# Designing a minibinder against 5-hydroxyisourate hydrolase

The target is 5-hydroxyisourate hydrolase from the Terrabacteria group.

Target sequence: MTSAGISTHVLDTTRGGPAAGVAVTVYRREGRELAEVGRGTTGEDGRISSLLSAELTPGWYQLVFDLSTYYGSQQHFFTRVTLDVAVSETRHHHVPLLVSPFSCTSYRGS

Starting binder sequence: SRVSYRDALRIVIALIQQGPNSPTSERSLRELRRLLREEGPDDRRVRFLLEIIEDILEAMEQQ

Predicted complex (target, then binder):
Amino acid sequence: MTSAGISTHVLDTTRGGPAAGVAVTVYRREGRELAEVGRGTTGEDGRISSLLSAELTPGWYQLVFDLSTYYGSQQHFFTRVTLDVAVSETRHHHVPLLVSPFSCTSYRGS
Amino acid sequence: SRVSYRDALRIVIALIQQGPNSPTSERSLRELRRLLREEGPDDRRVRFLLEIIEDILEAMEQQ
């Protein structure tokens, strides 16, 4: 039985491959404040399989993707992408991010 | 000739935006998957798109 968590997959749509080395930090909303509940860096496959340091609980989470380090000196508009997501069930949530220097798209994956 | 990578990517993104409860999006994603598989899975960008499509279709099945 796999514990429920949050995973991501960052995909570079300009080159058509994974985005390795993207730092991702996850916060849980605690009233008016955000508490850091995990972090990771995408591997060579662009994935982070387990972002949370503890068990997933229902609530509102914020995923922060640092893209500026990934792009470096390449011209880009999006330096950071922040996704606020609602977790209503205690089951695994996969949150991919499709990135290019001037566009991004996310969806709830599997 | 064939659909370019950029055109196929645009189609995938548009289908994502219709949401997980769209039978039309699900059918269109399955058709795009079929067409991409016919063009040859050896193409790196075809494999990239297929990975995205498969993930979305699996997510739709889990609801």
């Amino acid at each position: 039985m796999t514990s429920a968590g949050i995973s991501t997959h960052v995909l570079d749509t300009t080159r058509g491959g994974p985005a390795a080395g993207v730092a991702v930090t996850v916060y849980r909303r605690e009233g008016r404040e955000l508490a850091e509940v995990g972090r990771g860096t995408t591997g060579e496959d662009g994935r982070i399989s387990s972002l949370l340091s503890a068990e997933l609980t229902p609530g509102w989470y914020q995923l922060v993707f640092d893209l500026s380090t990934y792009y470096g000196s390449q011209q880009h508009f999006f330096t950071r992408v922040t996704l606020d997501v609602a977790v209503s069930e205690t089951r695994h949530h996969h949150v991919p991010l499709l990135v290019s220097p001037f566009s991004c798209t996310s969806y709830r994956g599997s | 000739s064939r659909v370019s990578y950029r055109d196929a990517l645009r189609i995938v993104i548009a289908l994502i935006q219709q949401g997980p409860n769209s039978p039309t999006s699900e059918r269109s994603l399955r058709e795009l998957r079929r067409l991409l598989r016919e063009e040859g899975p050896d193409d790196r960008r075809v494999r990239f798109l297929l990975e995205i499509i498969e993930d979305i279709l699996e997510a739709m099945e889990q609801q």

All structures and binding effects described here are computed predictions, not measurements.

## 1. Binder position 45

The binder's Arg45, on helix 3, hydrogen-bonds to the backbone of target Thr14. Is a variant with aspartate in place of Arg45 predicted to be the better binder?

No, it is predicted to be worse, so the starting design remains the baseline, the best design so far. Asp45 makes no lasting contact with the target, probably because it is too short and cannot donate arginine's hydrogen bond.

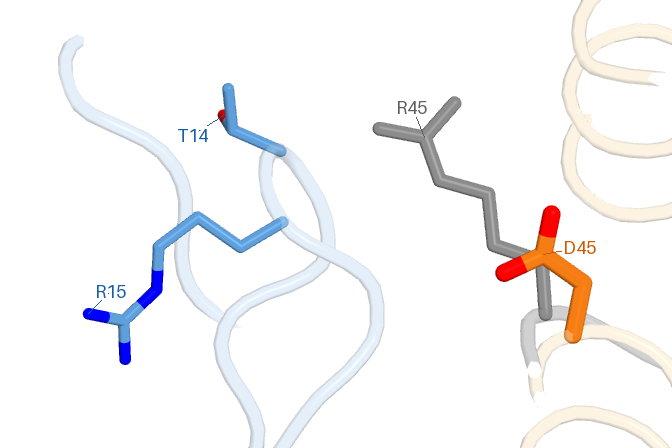
Aspartate (orange) in place of Arg45 (gray), with target Thr14 and Arg15 (blue). The close-ups each come from a single predicted structure, whose polar contacts are dashed; the text goes by what most predictions agree on, which may be fewer bonds.

## 2. Binder position 9

Leu9, on helix 1, rests against target Thr13. Is binding lost with tyrosine in place of Leu9?

Yes, predicted binding declines sharply. The variant cannot be placed reliably on the target, so its contacts are unknown. The aromatic ring may be too bulky for the space beside Thr13.

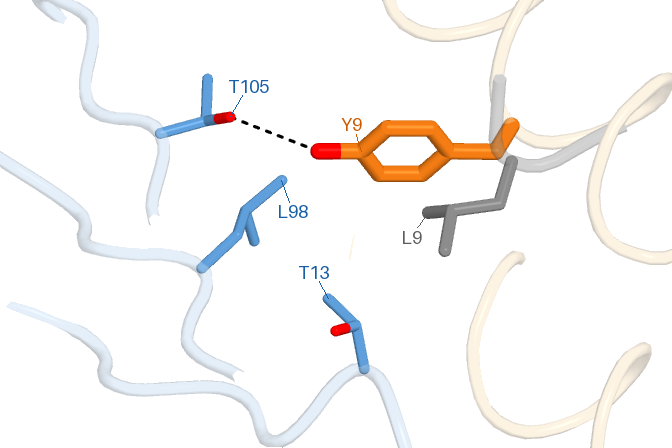
Tyrosine in place of Leu9, with target Thr13, Leu98 and Thr105.

## 3. Binder position 55

Asp55, on helix 3, hydrogen-bonds to target Tyr107 and Ser110 and lies against Gly109. With phenylalanine in place of Asp55, does binding go down?

Yes, it is predicted to go down a long way, and no dependable binding arrangement emerges. A phenylalanine side chain cannot form those hydrogen bonds and probably crowds this polar spot.

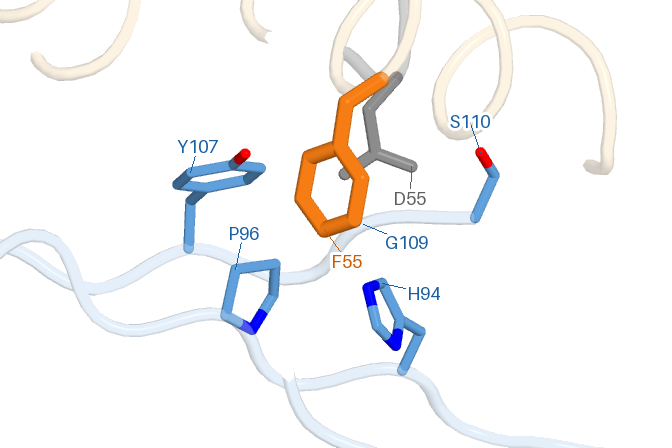
Phenylalanine in place of Asp55, overlaid on the baseline's pose, with target Tyr107, Gly109 and Ser110.

## 4. Binder positions 55 and 58

Asp55 bonds to target Tyr107 and Ser110, and Glu58, a helical turn later, leans on Ser110. Is a variant with glutamate in place of Asp55 and alanine in place of Glu58 predicted to bind better?

No, it is predicted to bind worse. Glu55 forms a salt bridge with target Arg47 and hydrogen bonds with His94 and Tyr107, but gives up Gly109 and part of the bonding to Ser110. Ala58 only grazes Ser110. The longer acid may fit less well, though either mutation could contribute.

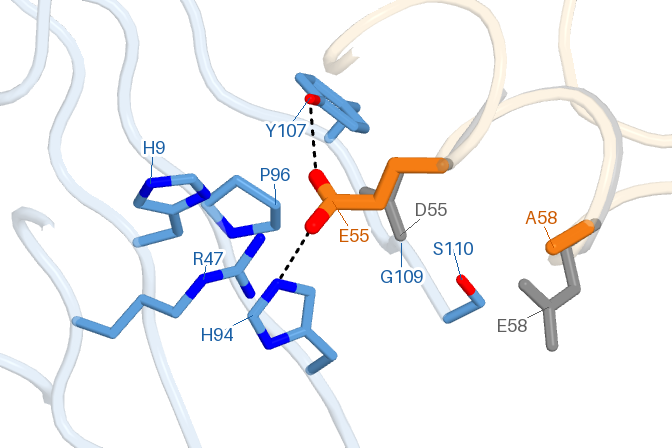
Glutamate in place of Asp55 and alanine in place of Glu58, with target Arg47, His94, Tyr107 and Ser110.

## 5. Binder position 58

The baseline's Glu58 sits against target Ser110. Is binding lost with aspartate in place of Glu58?

No, predicted binding is preserved, though without a gain the mutation is not kept. The shorter Asp58 hardly reaches Ser110, which suggests that glutamate's contact there contributes little.

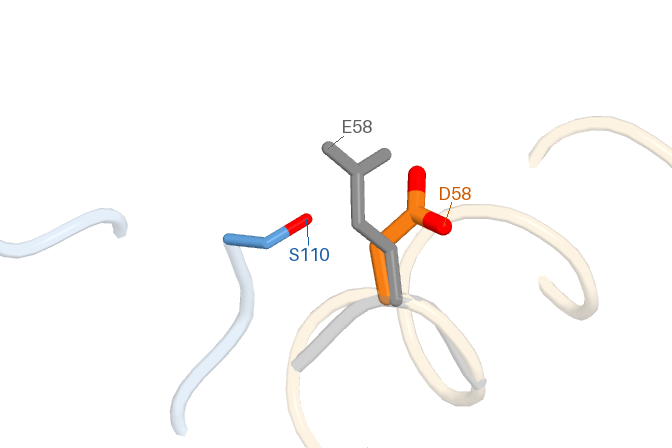
Aspartate in place of Glu58, with target Ser110.

## 6. Binder positions 55 and 58

Asp55 and Glu58 both meet target Ser110, and Asp55 also bonds to Tyr107. Does a variant with tyrosine in place of Asp55 and threonine in place of Glu58 make a better binder?

No, it is predicted to be far worse, with no trustworthy placement on the target. The mutations are not separated here, but the earlier phenylalanine result makes the ring at position 55 the likelier cause.

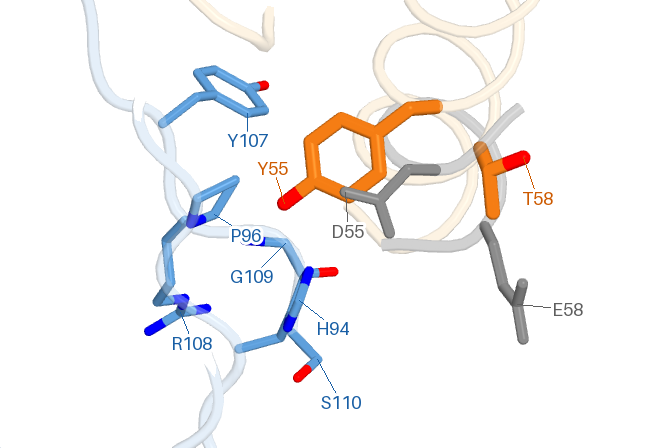
Tyrosine in place of Asp55 and threonine in place of Glu58, with target Tyr107, Gly109 and Ser110.

## 7. Binder positions 51 and 59

On helix 3, Glu51 forms a salt bridge with target Arg47, and Ala59 nestles against target Gly109 and Ser110. Is binding lost with glutamine in place of Glu51 and leucine in place of Ala59?

Yes, predicted binding declines steeply, and the bound structure is uncertain. Glutamine lacks the charge for a salt bridge, and leucine may be too large to sit against the target's loop. Either or both could be responsible.

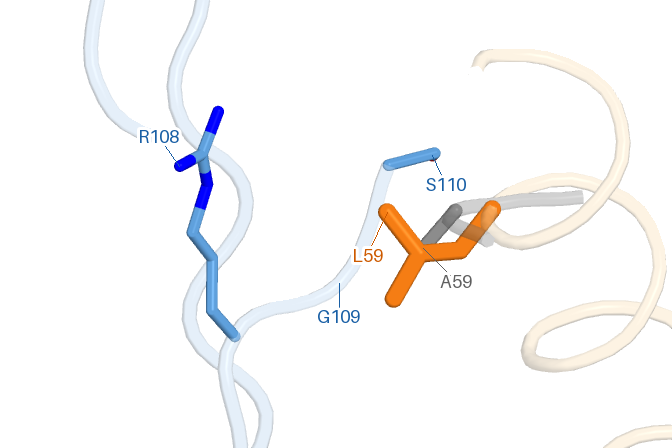
Leucine in place of Ala59, with target Arg108, Gly109 and Ser110.

## 8. Binder position 48

Phe48, on helix 3, covers target Leu11, Thr13, Gly16 and Gly17. With histidine in place of Phe48, does binding go down?

No, predicted binding goes up instead, and this variant becomes the baseline. His48 lies against target Leu11, Gly17 and Pro18. Binder Arg45 now rests on target Arg15 and Gly16, while binder Arg44 loses its hydrogen bonds to their backbone. Binder Ile52 trades target Leu11 for Tyr107. The smaller, more polar ring may suit this glycine-rich surface and let the helix settle differently.

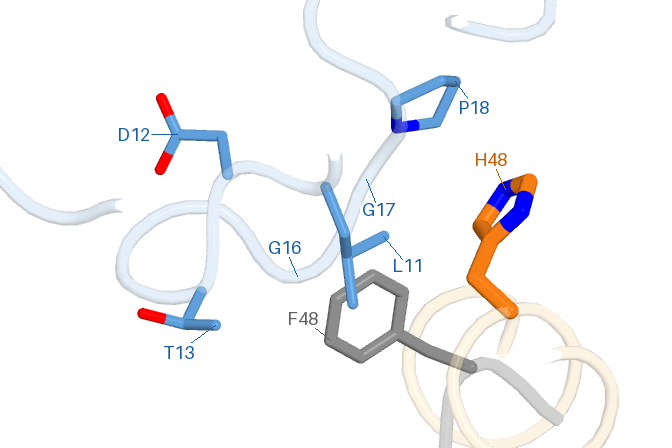
Histidine in place of Phe48, with target Leu11, Thr13, Gly16, Gly17 and Pro18.

## 9. Binder positions 9 and 58

Leu9 touches target Thr13, and Glu58 touches target Ser110. Is a variant with isoleucine in place of Leu9 and alanine in place of Glu58 predicted to be the better binder?

No, it is predicted to be comparable, and the baseline stands. Ile9 still meets Thr13, now joined by packing from binder Tyr5. Ala58 only brushes Ser110 and the backbone of binder Asp55 loses its bond to that serine, but binder Gln62 moves against it. These small exchanges may balance out.

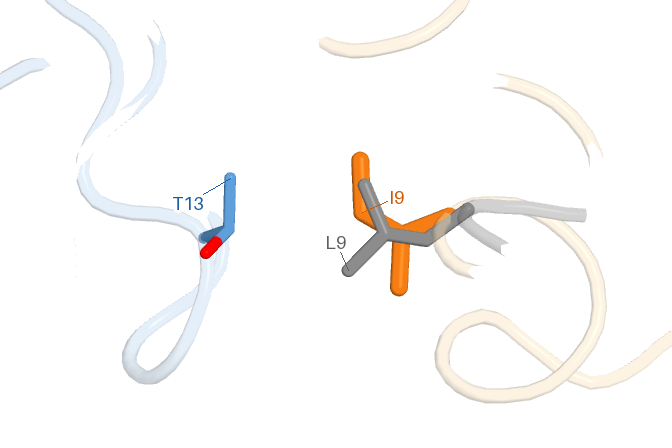
Isoleucine in place of Leu9, with target Thr13.

## 10. Binder position 45

In the current baseline, Arg45 lies along target Arg15 and Gly16. Is binding lost with glutamate in place of Arg45?

Yes, predicted binding declines severely, leaving no reliable picture of the complex. An acid might seem a natural partner for target Arg15, yet both aspartate and glutamate fare poorly. Arginine's reach and its fit along the backbone may matter more than charge pairing.

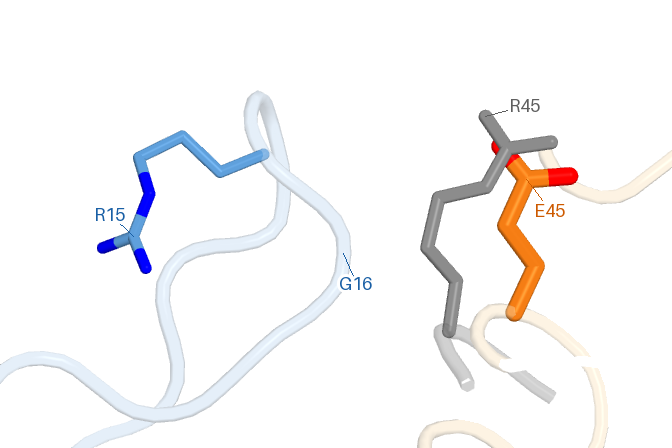
Glutamate in place of Arg45, with target Arg15 and Gly16.

## 11. Binder position 55

Asp55 still engages target Tyr107, Gly109 and Ser110. With glutamate in place of Asp55 as the only mutation, does binding go down?

Yes, it is predicted to go down greatly. Glu55 abandons those partners for hydrogen bonds to target His9 and His94 and a salt bridge with Arg47. Binder Ile52 picks up His9, while binder Glu58 leaves Ser110. The extra methylene apparently carries the acid to different partners that do not repay the loss.

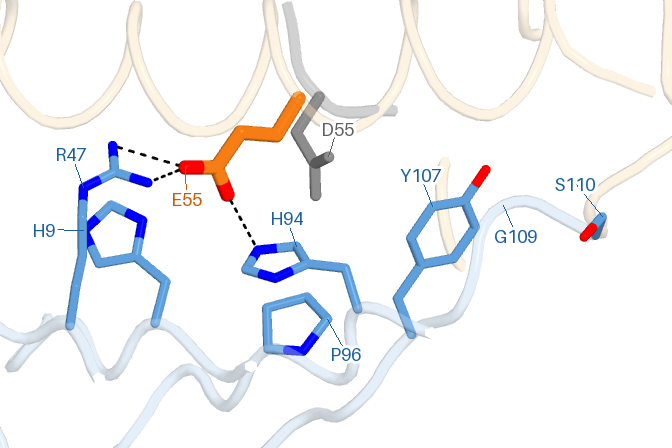
Glutamate in place of Asp55, with target His9, Arg47, His94, Tyr107 and Ser110.

## 12. Binder positions 48 and 52

His48 contacts target Leu11, Gly17 and Pro18, while Ile52, a turn further along helix 3, contacts target Leu98 and Tyr107. Is binding expected to improve with isoleucine in place of His48 and leucine in place of Ile52?

No, it is expected to be far worse. Ile48 misses Pro18, Leu52 keeps the same partners, and binder Ile16 parts from target Thr105. The flat ring at 48, the branching at 52, or both may be needed for a close fit.

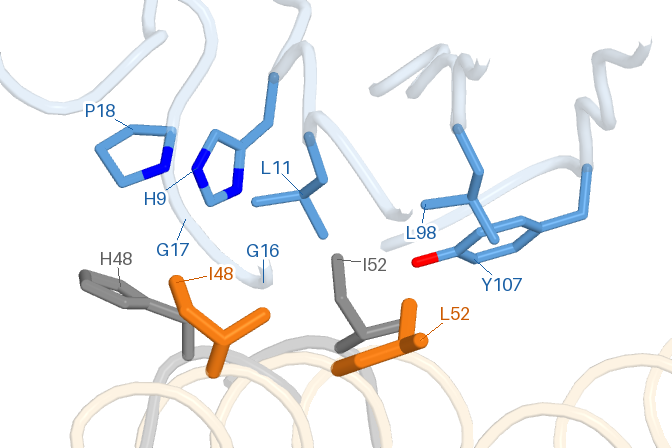
Isoleucine in place of His48 and leucine in place of Ile52, with target Leu11, Pro18, Leu98 and Tyr107.

## 13. Binder positions 52 and 62

Ile52 presses on target Leu98 and Tyr107, whereas Gln62, near the end of helix 3, only skims target Arg91 and Ser110. Is binding lost with leucine in place of Ile52 and tyrosine in place of Gln62?

Yes, predicted binding declines sharply. Leu52 loses Tyr107, and Tyr62 finds no stable partner. Binder Asp55 gains target His9 and Arg47, but binder Ile16, His48 and Glu51 lose target Thr105, Leu11 and Arg47, respectively. Leu52 is shared with the previous variant, making it a suspect, although it is never tested alone.

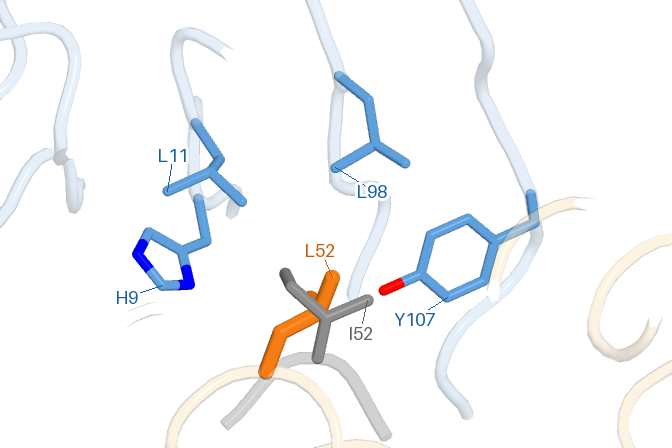
Leucine in place of Ile52, with target His9, Leu11, Leu98 and Tyr107.

## 14. Binder positions 5 and 59

Tyr5, on helix 1, hydrogen-bonds to the backbone of target Thr13 and touches Gly16, while Ala59 sits against target Gly109. With leucine in place of Tyr5 and tyrosine in place of Ala59, does binding go down?

Yes, predicted binding falls a long way, and no convincing complex emerges. Leucine has no hydroxyl to bond with, and a ring at 59 may collide with the target's loop. The two effects cannot be told apart.

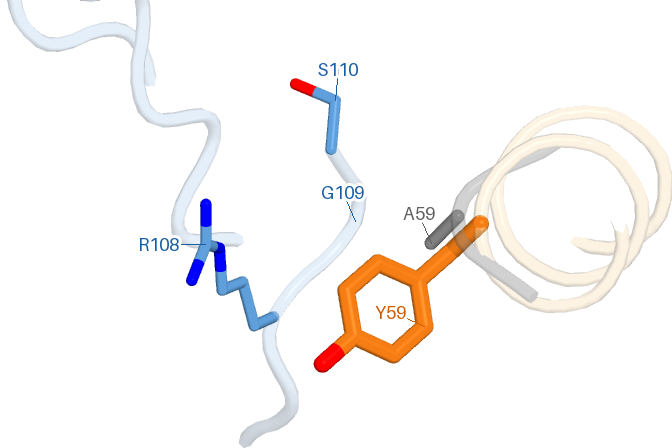
Tyrosine in place of Ala59, with target Arg108, Gly109 and Ser110.

## 15. Binder positions 20 and 58

Pro20, in the loop after helix 1, has no consistent target contact, and Glu58 rests on target Ser110. Is a variant with leucine in place of Pro20 and glutamine in place of Glu58 predicted to be the better binder?

Yes, it is predicted to be better, and both mutations join His48 in the baseline. Leu20 reaches target Tyr107, and Gln58 hydrogen-bonds to Ser110. Extra hydrophobic cover for the ring and an amide partner for the serine could each help, so neither takes sole credit.

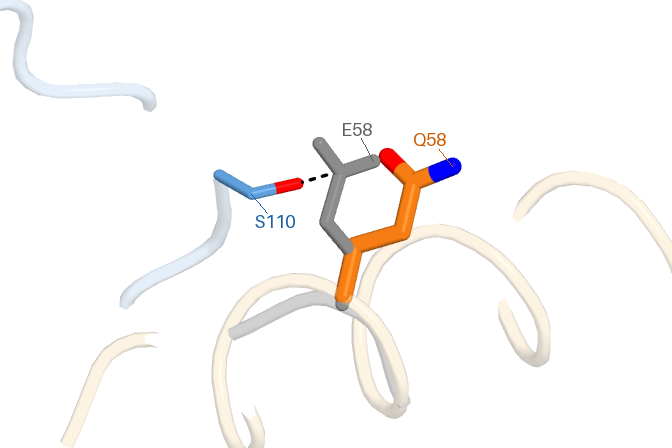
Glutamine in place of Glu58, with target Ser110.

## 16. Binder positions 56 and 58

Ile56, on helix 3, lies against target Tyr107, and Gln58 bonds to target Ser110. Is binding lost with valine in place of Ile56 and glutamate in place of Gln58?

Yes, predicted binding declines heavily. Val56 still touches Tyr107, and Glu58 meets Ser110 without the hydrogen bond. Binder Leu20 loses Tyr107, and binder Ile13 and Ile16 lose target Thr105. The smaller valine may loosen this hydrophobic cluster, though the missing bond may also count.

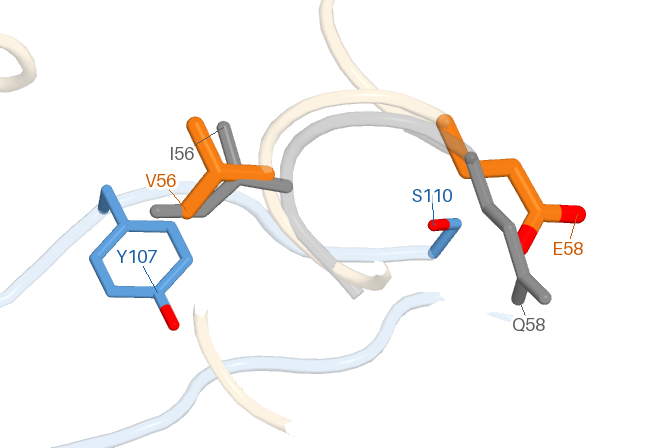
Valine in place of Ile56 and glutamate in place of Gln58, with target Tyr107 and Ser110.

## 17. Binder positions 48 and 62

His48 lies on target Leu11, Gly17 and Pro18, and Gln62 grazes target Arg91 and Ser110. With phenylalanine in place of His48 and asparagine in place of Gln62, does binding go down?

Yes, it is predicted to go down. Phe48 exchanges Pro18 for target Thr13 and Gly16, while Asn62 stays peripheral. Binder Arg44 regains its backbone hydrogen bonds but approaches the like charge of target Arg15. Binder Ile13, Arg45 and Ile52 lose target Thr105, Arg15 and Tyr107, respectively. The ring swap seems the likelier cause, though this pair cannot establish it.

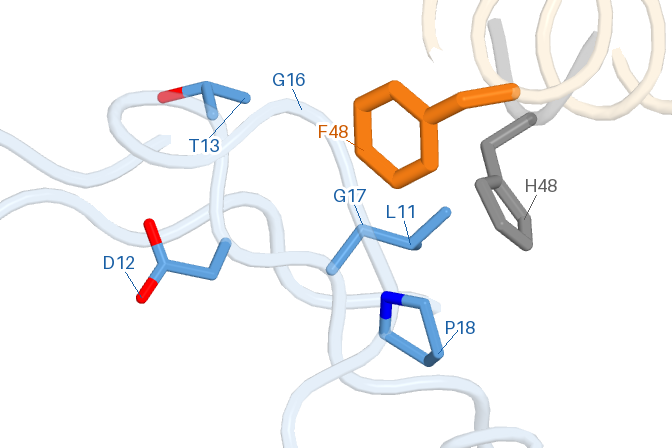
Phenylalanine in place of His48, with target Leu11, Thr13, Gly16, Gly17 and Pro18.

## 18. Binder position 48

The baseline keeps His48 against target Leu11, Gly17 and Pro18. Is a variant with only phenylalanine in place of His48 predicted to bind better?

No, it is predicted to bind worse, so the ring swap suffices for a loss. Phe48 touches target Leu11, Gly16 and Gly17 but not Pro18. Binder Ile52 gains Leu11, and binder Arg44 bonds to the Gly16 backbone while again nearing target Arg15. That repulsion and the missing proline contact may explain the preference for histidine.

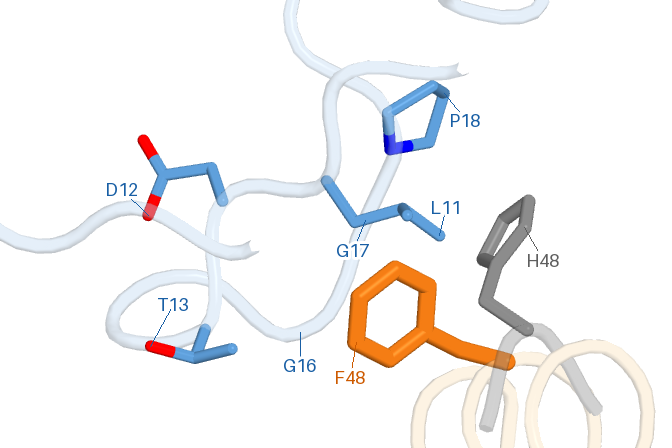
Phenylalanine in place of His48, with target Leu11, Gly16, Gly17 and Pro18.

## 19. Binder position 12

Val12, on helix 1, makes no regular contact with the target. Is binding lost with isoleucine in place of Val12?

Yes, predicted binding declines. Ile12 does not engage the target either, yet binder Ile13 loses target Thr105 and binder Leu20 loses target Tyr107. Direct contacts at position 12 offer no explanation, but the added bulk may nudge the helix and its following loop.

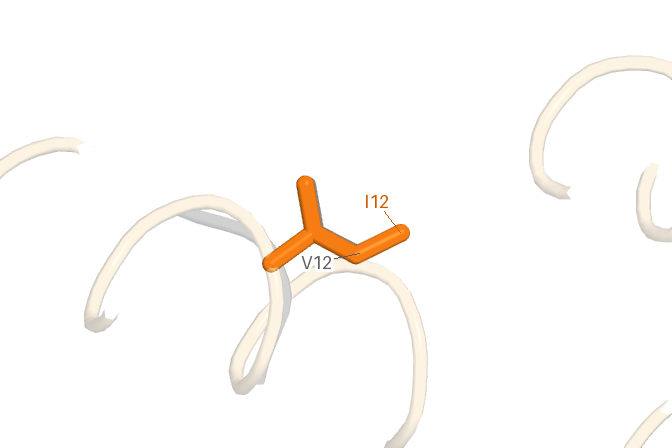
Isoleucine in place of Val12, with no target residue near enough to be drawn.

## The best design and what the target favors

The best design has leucine in place of Pro20, histidine in place of Phe48 and glutamine in place of Glu58. It is predicted to bind far better than the starting design, with a confidently modelled interface.

Final binder sequence: SRVSYRDALRIVIALIQQGLNSPTSERSLRELRRLLREEGPDDRRVRHLLEIIEDILQAMEQQ

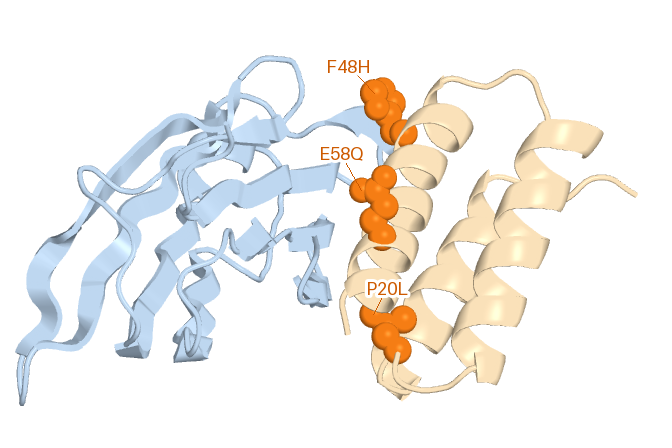
The final complex, with the target pale blue, the binder pale orange and the side chains that differ from the start as orange spheres.

The predictions favor a binder that surrounds target Tyr107 and nearby Leu98 and Thr105 with aliphatic side chains, here Ile13, Ile16, Leu20, Ile52 and Ile56. Beside this cluster, they favor a short acid, binder Asp55, bonding to target Tyr107 and Ser110, and a small residue at binder position 59. Position 58 is more tolerant, with glutamine offering a hydrogen bond.

Along the target's stretch from Leu11 to Pro18, the favored binder residues are histidine at 48, arginine at 45 and leucine or isoleucine at 9. The hydrogen bond from binder Tyr5 and the salt bridge from binder Glu51 to target Arg47 also look worth keeping, although neither residue is changed alone.

The predictions disfavor acids at binder position 45, glutamate or aromatic rings at 55, tyrosine at 9 and isoleucine at 12. Paired mutations also cast doubt on leucine at 52, valine at 56 and bulky residues at 59. Side-chain length and shape appear to matter enough here that even a conservative mutation can cost predicted binding.